# A nanobody at the surface of a response regulator receiver domain

The starting design is a 124-residue nanobody set against two helices and a loop of its target, a response regulator receiver domain-containing protein from Gammaproteobacteria. The target sequence may cover just one domain of that protein.

Target: MIKVLLVDDHELVRTGIRRILQDVKGFSVIGEVCSGEEAVQFCRKEEPDVVLMDIQMPGIGGLEATKRIIRYSPDVKIIVLTVHSEDPIPTKVMQIGAAGYLTKSAGPEEMINAVRAVNAT

Starting design: DVQLVESGGGLVQPGGSLRLSCAYSGSISRIAINDWYRQAPGKERELVAGIIIFGSSYADSTNYADSVKGRFTISRDSAKNTVYLQMNSLKPEDTAVYYCNAFLWSSGEWGLYWGQGTQVTVSS

Predicted complex (target, then binder):
């Protein structure tokens, strides 16, 4: 059972992602939060296996939240969701310690495969 | 410009069958979820059937309202960009406007889109 935290400030997007992941055997969405600050606090209290982290959020944002979570909880695997534009930041994302990244256009298959892949490492 | 167009509604006797279609058009990169809802006169809109489209590596996931299980089947034809609702053993209580709904990626974001609806009337 892979425990997943969803972090995105867009309610409809979070709802769609949750419905996709909850319909997959072996996955459990254990929380949904809408900010980097909330994601940091959630990971201090709970132990998700994988976090799907939106980059572009108000406040500290996804990159800073990723740094803080990994510092405090180094076993948590973070997949950063980037915009589909021509400038994803894969090098920066990996340098701060994220386990992977996806474009926000990623569909159900890519999302499931990414979660399984990072959890297996 | 995303559009969902339902077709296949009509008048049918109890025990009969209808097949509804939902065709997608516009600048769509992918569709993740397609649902059928219905709304009878004086009632709230309710989910009837849904399909999650996982792609080539996984089977699509289907779900149904208890009131239609065993009678309705949702399916898709990926070659035609169309989702179907096969409705068998129709009853007067199935009378409603049926709506296609989709969660899809268009123009750089996921969004929720509705069709205009198609009327289904089950009456002798």
């Amino acid at each position: 059972m892979i425990k997943v935290l969803l972090v995105d400030d867009h309610e409809l997007v979070r709802t769609g992602i949750r419905r996709i992941l909850q319909d997959v055997k072996g996955f459990s969405v254990i929380g949904e939060v809408c900010s980097g600050e909330e994601a940091v606090q959630f990971c201090r209290k709970e132990e998700p296996d994988v976090v799907l982290m939106d980059i572009q959020m108000p406040g500290i944002g996804g990159l800073e939240a990723t740094k803080r979570i990994i510092r405090y909880s180094p076993d948590v695997k973070i997949i950063v969701l980037t915009v589909h534009s021509e400038d994803p930041i894969p090098t920066k994302v990996m340098q701060i310690g994220a386990a992977g990244y996806l474009t926000k256009s990623a569909g159900p298959e890519e999302m499931i495969n990414a979660v399984r892949a990072v959890n297996a490492t | 410009d995303v559009q969902l167009v339902e077709s296949g509604g009509g008048l049918v006797q109890p025990g009969g069958s209808l097949r509804l279609s939902c065709a997608y058009s516009g600048s769509i990169s992918r569709i993740a979820i397609n649902d059928w809802y219905r709304q009878a006169p004086g009632k709230e809109r309710e989910l009837v059937a849904g399909i999650i489209i996982f792609g080539s590596s996984y089977a699509d996931s289907t779900n149904y309202a208890d009131s239609v299980k065993g009678r309705f089947t949702i399916s898709r034809d990926s070659a035609k960009n169309t989702v179907y609702l096969q409705m068998n053993s129709l009853k007067p209580e199935d009378t409603a406007v049926y709506y296609c709904n989709a969660f899809l990626w268009s123009s750089g974001e996921w969004g929720l889109y509705w069709g205009q609806g198609t009327q289904v009337t089950v009456s002798s």

Residues are numbered sequentially along each chain, not by an antibody scheme. All structures and binding effects here are computed and would need experiments to confirm them.

Along one target helix, the binder's Phe103 rests on Gly16, its Ile33 and Ile52 cover Arg19 and Ile20, and its Asp35 forms a salt bridge with Arg19. The binder's CDR2 loop reaches across to the other helix, around target Glu109. Binder Trp105 and Trp110, in CDR3, lie against the target loop from Lys104 to Gly107. The starting design is the first running best.

## The target loop and the helix that follows it

The first variant, Arg30Thr + Trp105Lys, is a predicted loss. In the running best, binder Arg30 forms a salt bridge with target Glu110 and a hydrogen bond to the backbone of target Ser105, while binder Trp105 lies on target Lys104 and Ser105. The variant has no reliable pose. Threonine cannot supply the charge, and lysine puts a positive group near target Lys104, so either edit could be responsible.

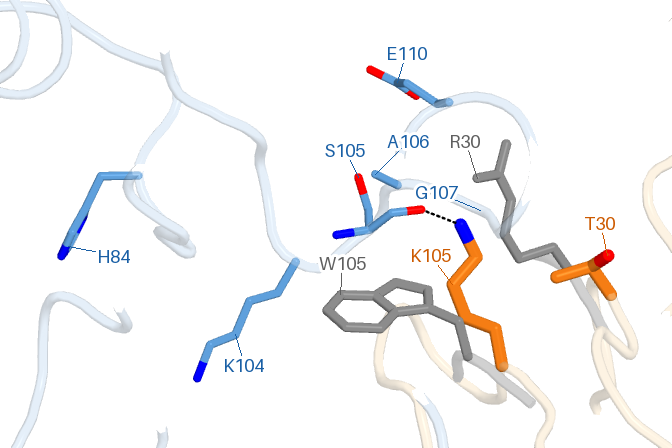
Arg30Thr + Trp105Lys near target Lys104, Ser105 and Glu110, with old side chains in gray, new ones in orange and target residues in blue. The close-ups each come from a single predicted structure, whose polar contacts are dashed; only those that persist from model to model count as bonds in the text.

Tyr58Thr + Gly108Gln is predicted to be harmless, though no better, and is not kept. Binder Tyr58 rests on target Glu109 and hydrogen-bonds to Asn113 and Arg116, whereas the shorter threonine hydrogen-bonds to Glu109 instead. Binder Ser57 stops packing there, and the new Gln108 only grazes target Val83. The tyrosine's hydrogen bonds appear dispensable.

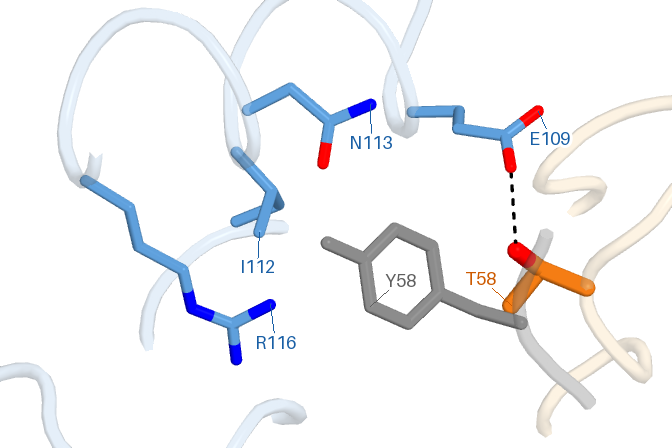
Tyr58Thr beside target Glu109, Ile112, Asn113 and Arg116.

With Phe54Lys + Ser56Leu, the modelled interface improves greatly, and this variant becomes the running best. Binder Phe54 sits on target Val24, Pro108 and Ile112. Lysine still packs on Ile112, and adds a salt bridge to target Asp23 and a backbone-to-backbone hydrogen bond with Glu109. Its hydrocarbon stem and charged tip seem suited to a greasy patch with an acidic edge. Binder Leu56 keeps the serine's backbone bond to target Glu109, so the contacts point to lysine, although the edits are not separated.

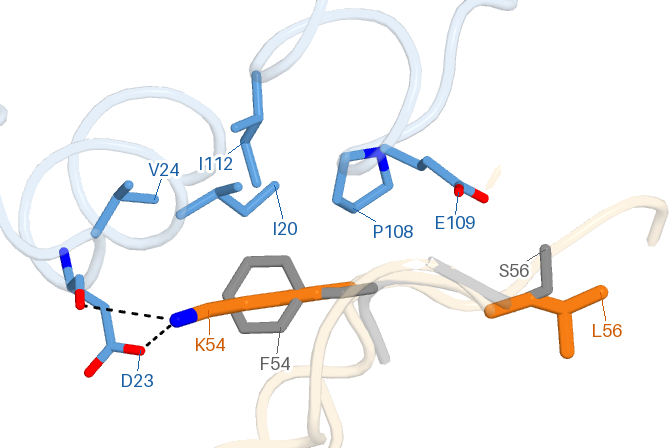
Phe54Lys + Ser56Leu among target Asp23, Val24, Pro108, Glu109 and Ile112.

## Around target Arg19 and Asp23

Asp35Trp + Trp110Phe is strongly disfavored by the calculation. Binder Asp35 pairs with target Arg19, and binder Trp110 rests on target Gly107 while hydrogen-bonding to the backbone of Lys104. No dependable pose emerges for the variant. It replaces a small acid with a bulky neutral ring and also removes the indole's hydrogen-bond donor, and the two effects cannot be told apart.

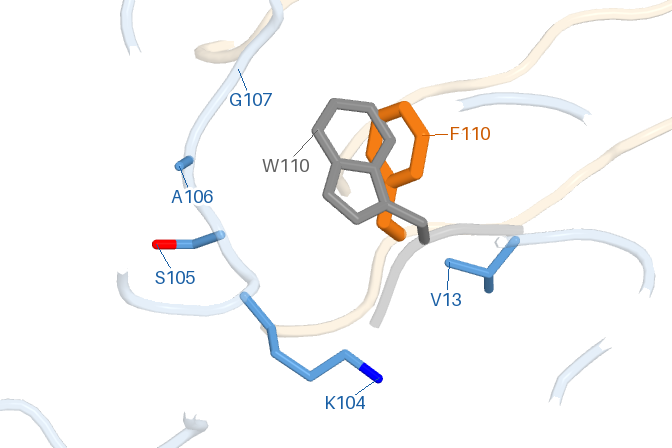
Trp110Phe, laid onto the earlier design's pose, near target Val13 and Lys104 to Gly107.

Lys54Ser + Leu56Ser brings a large predicted loss and leaves the binder's placement uncertain. Serine at binder position 54 is uncharged and probably too short to span target Asp23 and Ile112 as lysine does. That edit is the likelier cause, since the starting design makes the same backbone bond to target Glu109 with serine at position 56.

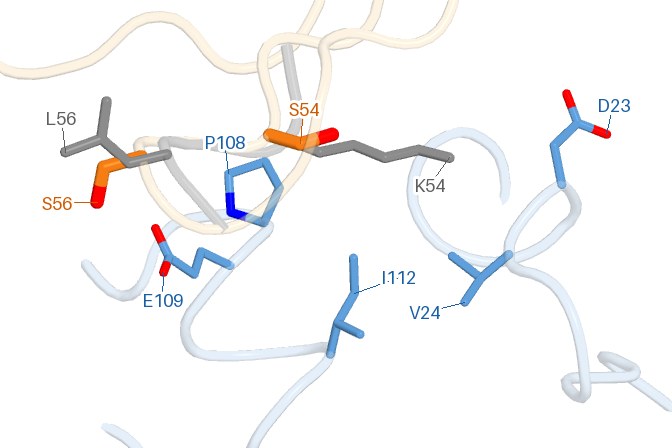
Lys54Ser + Leu56Ser near target Asp23, Val24, Glu109 and Ile112.

The modelled interface also deteriorates sharply with Asp35Trp + Lys54Tyr. These edits remove the binder's charged partners for target Arg19 and Asp23, and the calculation finds no convincing pose. A ring at binder position 54 is compatible with a pose in the starting design, which casts some suspicion on the loss of Asp35.

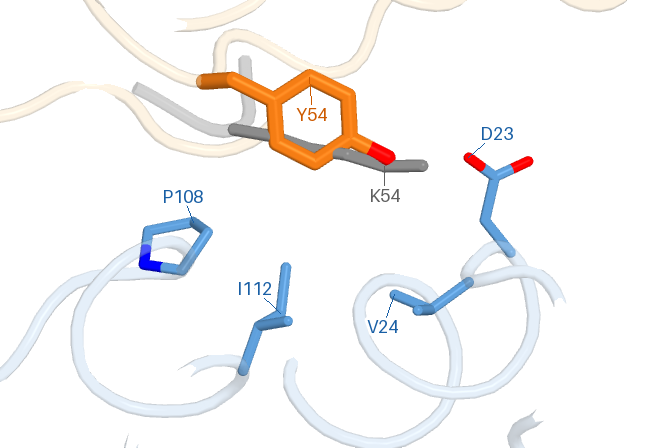
Lys54Tyr, laid onto the earlier design's pose, beside target Asp23, Val24, Pro108 and Ile112.

Asp35Ile + Gly55Asn is predicted to be very harmful, again without a trustworthy pose. Isoleucine is much smaller than tryptophan but equally unable to pair with target Arg19, suggesting that the missing charge matters and not only bulk. Binder Gly55 only brushes target Glu109, but glycine may permit a turn that asparagine disturbs.

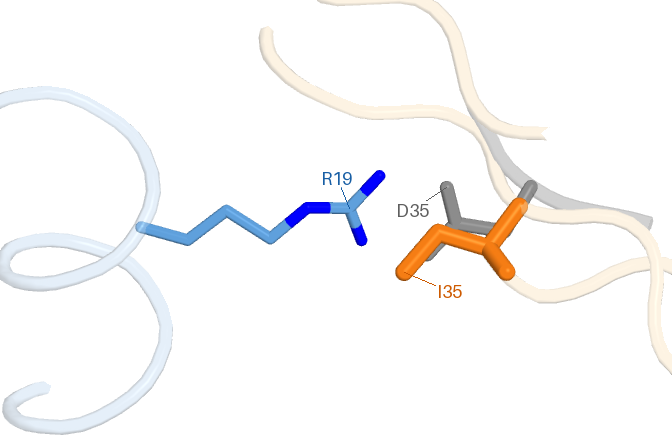
Asp35Ile, laid onto the earlier design's pose, next to target Arg19.

## The flanks of the site

The calculation disfavors Tyr58Lys + Trp105Phe. Binder Lys58 keeps the tyrosine's packing on target Glu109 and its hydrogen bond to Asn113, but leaves Ile112 and brings a positive charge close to target Arg116. Repulsion is plausible, given that neutral threonine is tolerated here. The smaller binder Phe105 also holds target Ser105 but not Lys104. Binder Trp110 gains a bond to the backbone of target Ala106, while binder Lys54 and Ser57 lose some packing.

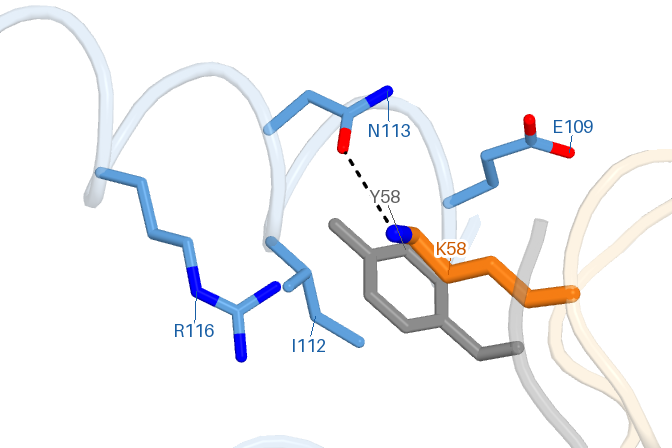
Tyr58Lys beside target Glu109, Ile112, Asn113 and Arg116.

Arg30Ser + Lys54Ser is predicted to diminish binding severely. The long, basic binder side chains that reach target Glu110 and Asp23 both become short and neutral, and the pose is no longer well defined. Each change echoes an earlier loss, but neither is isolated.

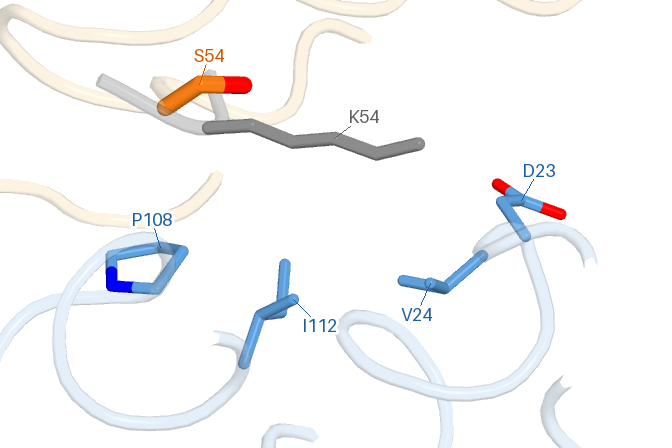
Lys54Ser near target Asp23, Val24, Pro108 and Ile112.

Ile51Phe + Leu56Ile is essentially neutral in the calculation, so the running best stands. Binder Ile51 has no steady contact, and phenylalanine only skims target Arg19. Binder Ile56 makes the same bond to target Glu109 as leucine and serine, as expected for a backbone interaction. Binder Trp110 gains contacts with target Ala106 and Pro108, perhaps offsetting those lost between binder Ile52 and target Ile20 and between binder Tyr58 and target Arg116.

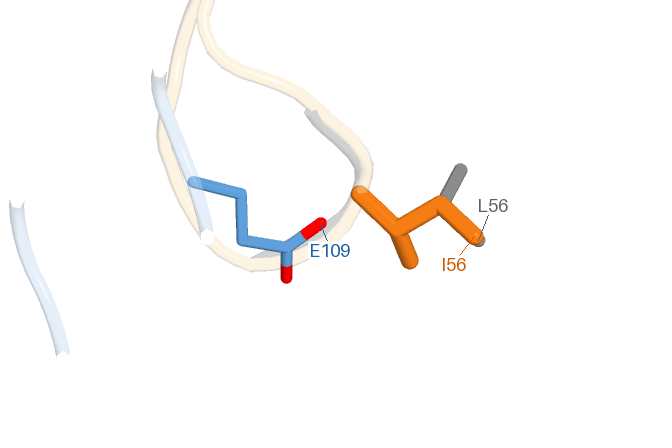
Leu56Ile next to target Glu109.

## The helix face around target Gly16

Phe103Ala + Trp110Ala gives a large predicted loss. In the running best, binder Phe103 covers target Val13 and Gly16, and binder Trp110 lies against the neighboring loop. Because glycine has no side chain, it leaves a flat spot on a helix that a ring can cover. The alanines probably leave too much surface unfilled, and the variant has no settled pose.

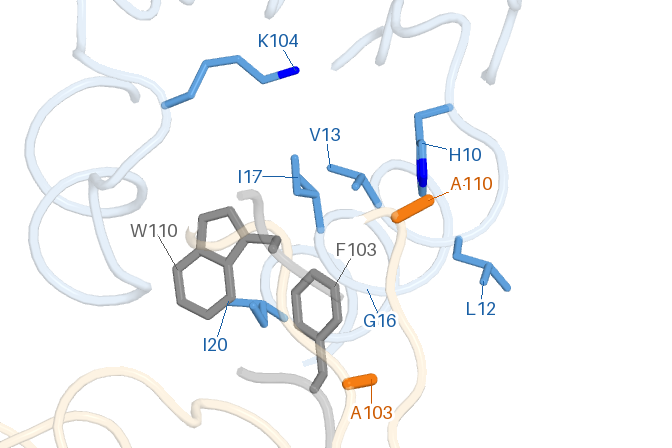
Phe103Ala + Trp110Ala, laid onto the earlier design's pose, near target Val13, Gly16, Ile17, Ile20 and Lys104.

Gly55Arg + Phe103Leu is heavily disfavored too, and cannot be placed reliably. Leucine remains hydrophobic but lacks the flat face that binder Phe103 offers target Val13 and Gly16. Arginine at binder position 55 might seem a match for nearby target Glu109, yet it could strain the turn. Either explanation fits.

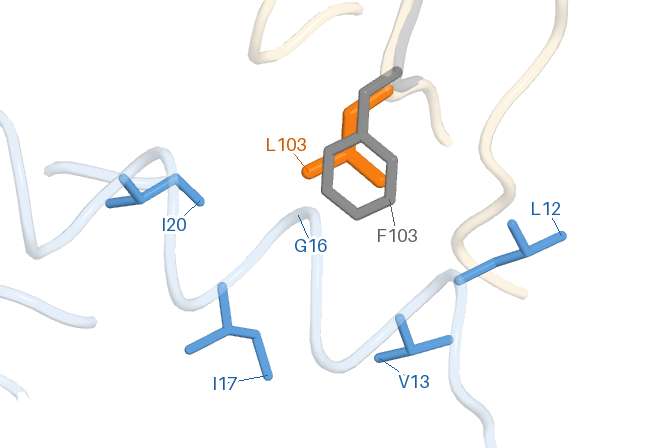
Phe103Leu beside target Leu12, Val13, Gly16, Ile17 and Ile20.

For Ile33Trp + Asp35Tyr, the prediction is a steep loss with no credible pose. Binder Ile33 fits against target Gly16, Arg19 and Ile20, where tryptophan may be too large. Tyrosine, like the other replacements for binder Asp35, cannot form the salt bridge to target Arg19.

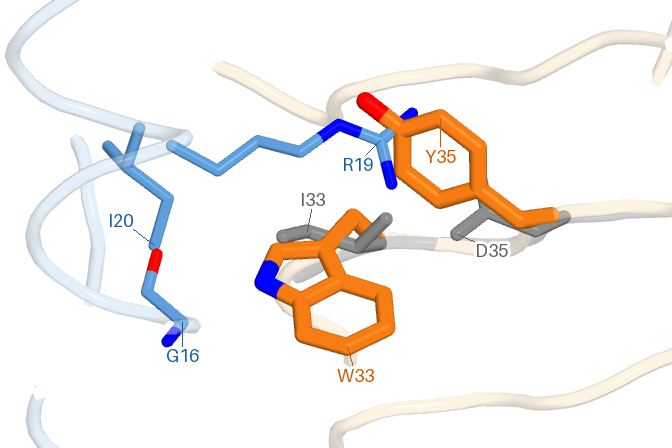
Ile33Trp + Asp35Tyr, laid onto the earlier design's pose, against target Gly16, Arg19 and Ile20.

## Where the target helices meet the loop

Ala32Gly + Leu56Ser is predicted to be helpful and becomes the running best. Binder Ala32 packs on target Pro108, whereas glycine only lightly touches Pro108 and Ile20. The restored binder Ser56 keeps the backbone bond to target Glu109. The clearest gains are at binder Trp105, which now hydrogen-bonds to the backbone of target Lys104 and Ala106 and packs on Ala106. Removing the methyl group may give this ring room to settle, though the edit is not tested alone. In exchange, binder Arg30 loses its bond to target Ser105, and binder Lys54 and Ser57 lose some packing.

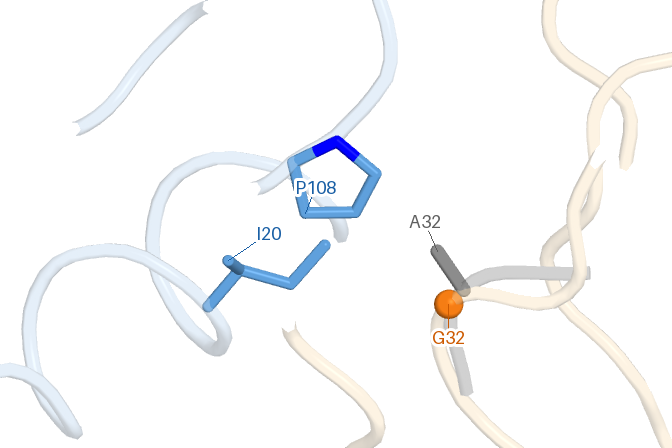
Ala32Gly near target Ile20 and Pro108.

The calculation favors Ser107Arg + Trp110Tyr, and both edits are carried forward. Binder Trp110 by now lies on target Val13, Lys104 and Met111. Tyrosine keeps Val13 and Lys104, trades Met111 for Ile17 and gives up the hydrogen bond to the Lys104 backbone. Binder Gly108 gains a backbone-to-backbone bond with target Ser105, perhaps because the smaller ring lets CDR3 sit closer. Neither serine nor arginine at binder position 107 touches the target steadily, so the contacts do not explain any part it plays.

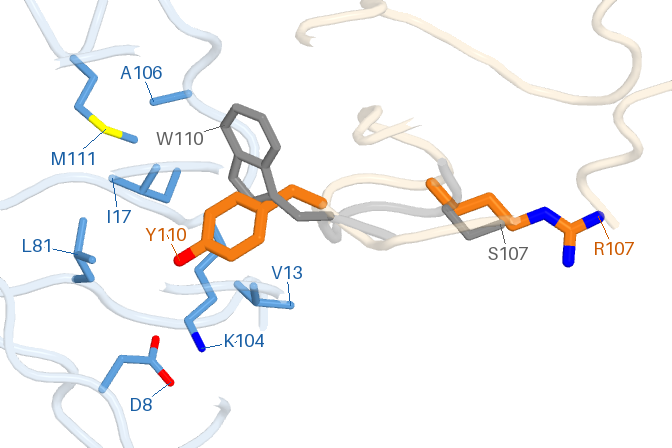
Ser107Arg + Trp110Tyr, with target Val13, Ile17, Lys104, Ala106 and Met111.

Trp105Tyr + Leu112Ala is predicted to be very harmful. Binder Trp105 spans target Ile20 and Ser105 through Pro108, with hydrogen bonds to the loop backbone. Tyrosine retains only the packing on Ile20 and Pro108, and binder Ala112 no longer reaches target Leu12 as leucine does. Binder Gly108 loses its bond to target Ser105, binder Phe103 leaves target Ile17, and binder Lys54 leaves target Val24. Hydrogen bonds gained by binder Ser57 and Tyr58 apparently cannot compensate.

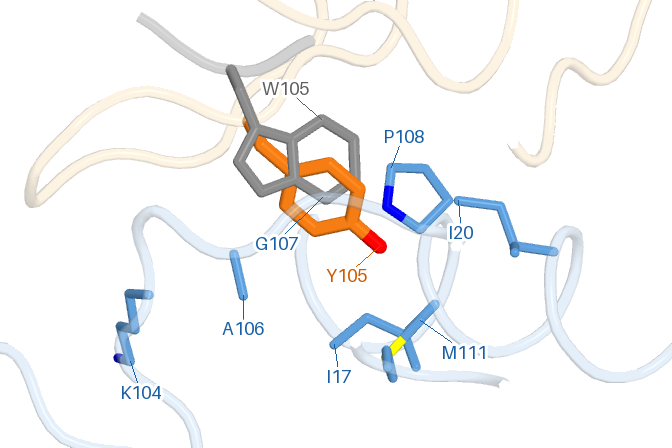
Trp105Tyr beside target Ile20, Lys104, Ala106, Gly107 and Pro108.

## The whole interface

The best design overall is Ala32Gly + Phe54Lys + Ser107Arg + Trp110Tyr. It has a confidently modelled interface and a large predicted gain over the start.

Final design: DVQLVESGGGLVQPGGSLRLSCAYSGSISRIGINDWYRQAPGKERELVAGIIIKGSSYADSTNYADSVKGRFTISRDSAKNTVYLQMNSLKPEDTAVYYCNAFLWSRGEYGLYWGQGTQVTVSS

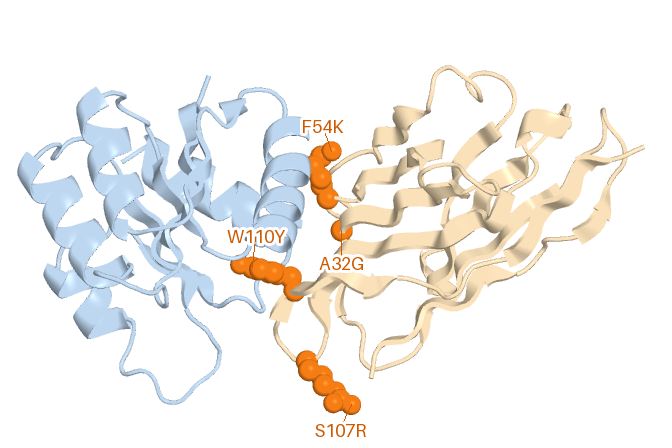
The final complex, with the target in pale blue, the binder in pale orange and side chains that differ from the start as orange spheres.

The predictions favor a hydrophobic center bordered by matched charges, though the paired edits leave each residue's share uncertain. In the center, binder Phe103 and Ile33 cover the helix around target Gly16 and Ile20, Tyr110 meets target Val13 and Ile17, and Leu112 reaches target Leu12. Binder Trp105 supplies a broad ring and a hydrogen-bond donor for the target loop, possibly helped by glycine at binder position 32. At the border, the preferred residues are Asp35 for target Arg19, Lys54 for target Asp23 and Arg30 for target Glu110.

Binder position 56, which bonds through its backbone, accepts serine, leucine or isoleucine, and position 58 tolerates threonine. The calculations argue against stripping the charged pairs, replacing binder Phe103 or Trp105 with smaller residues, adding bulk at binder positions 33 or 55, and placing a positive charge beside target Arg116.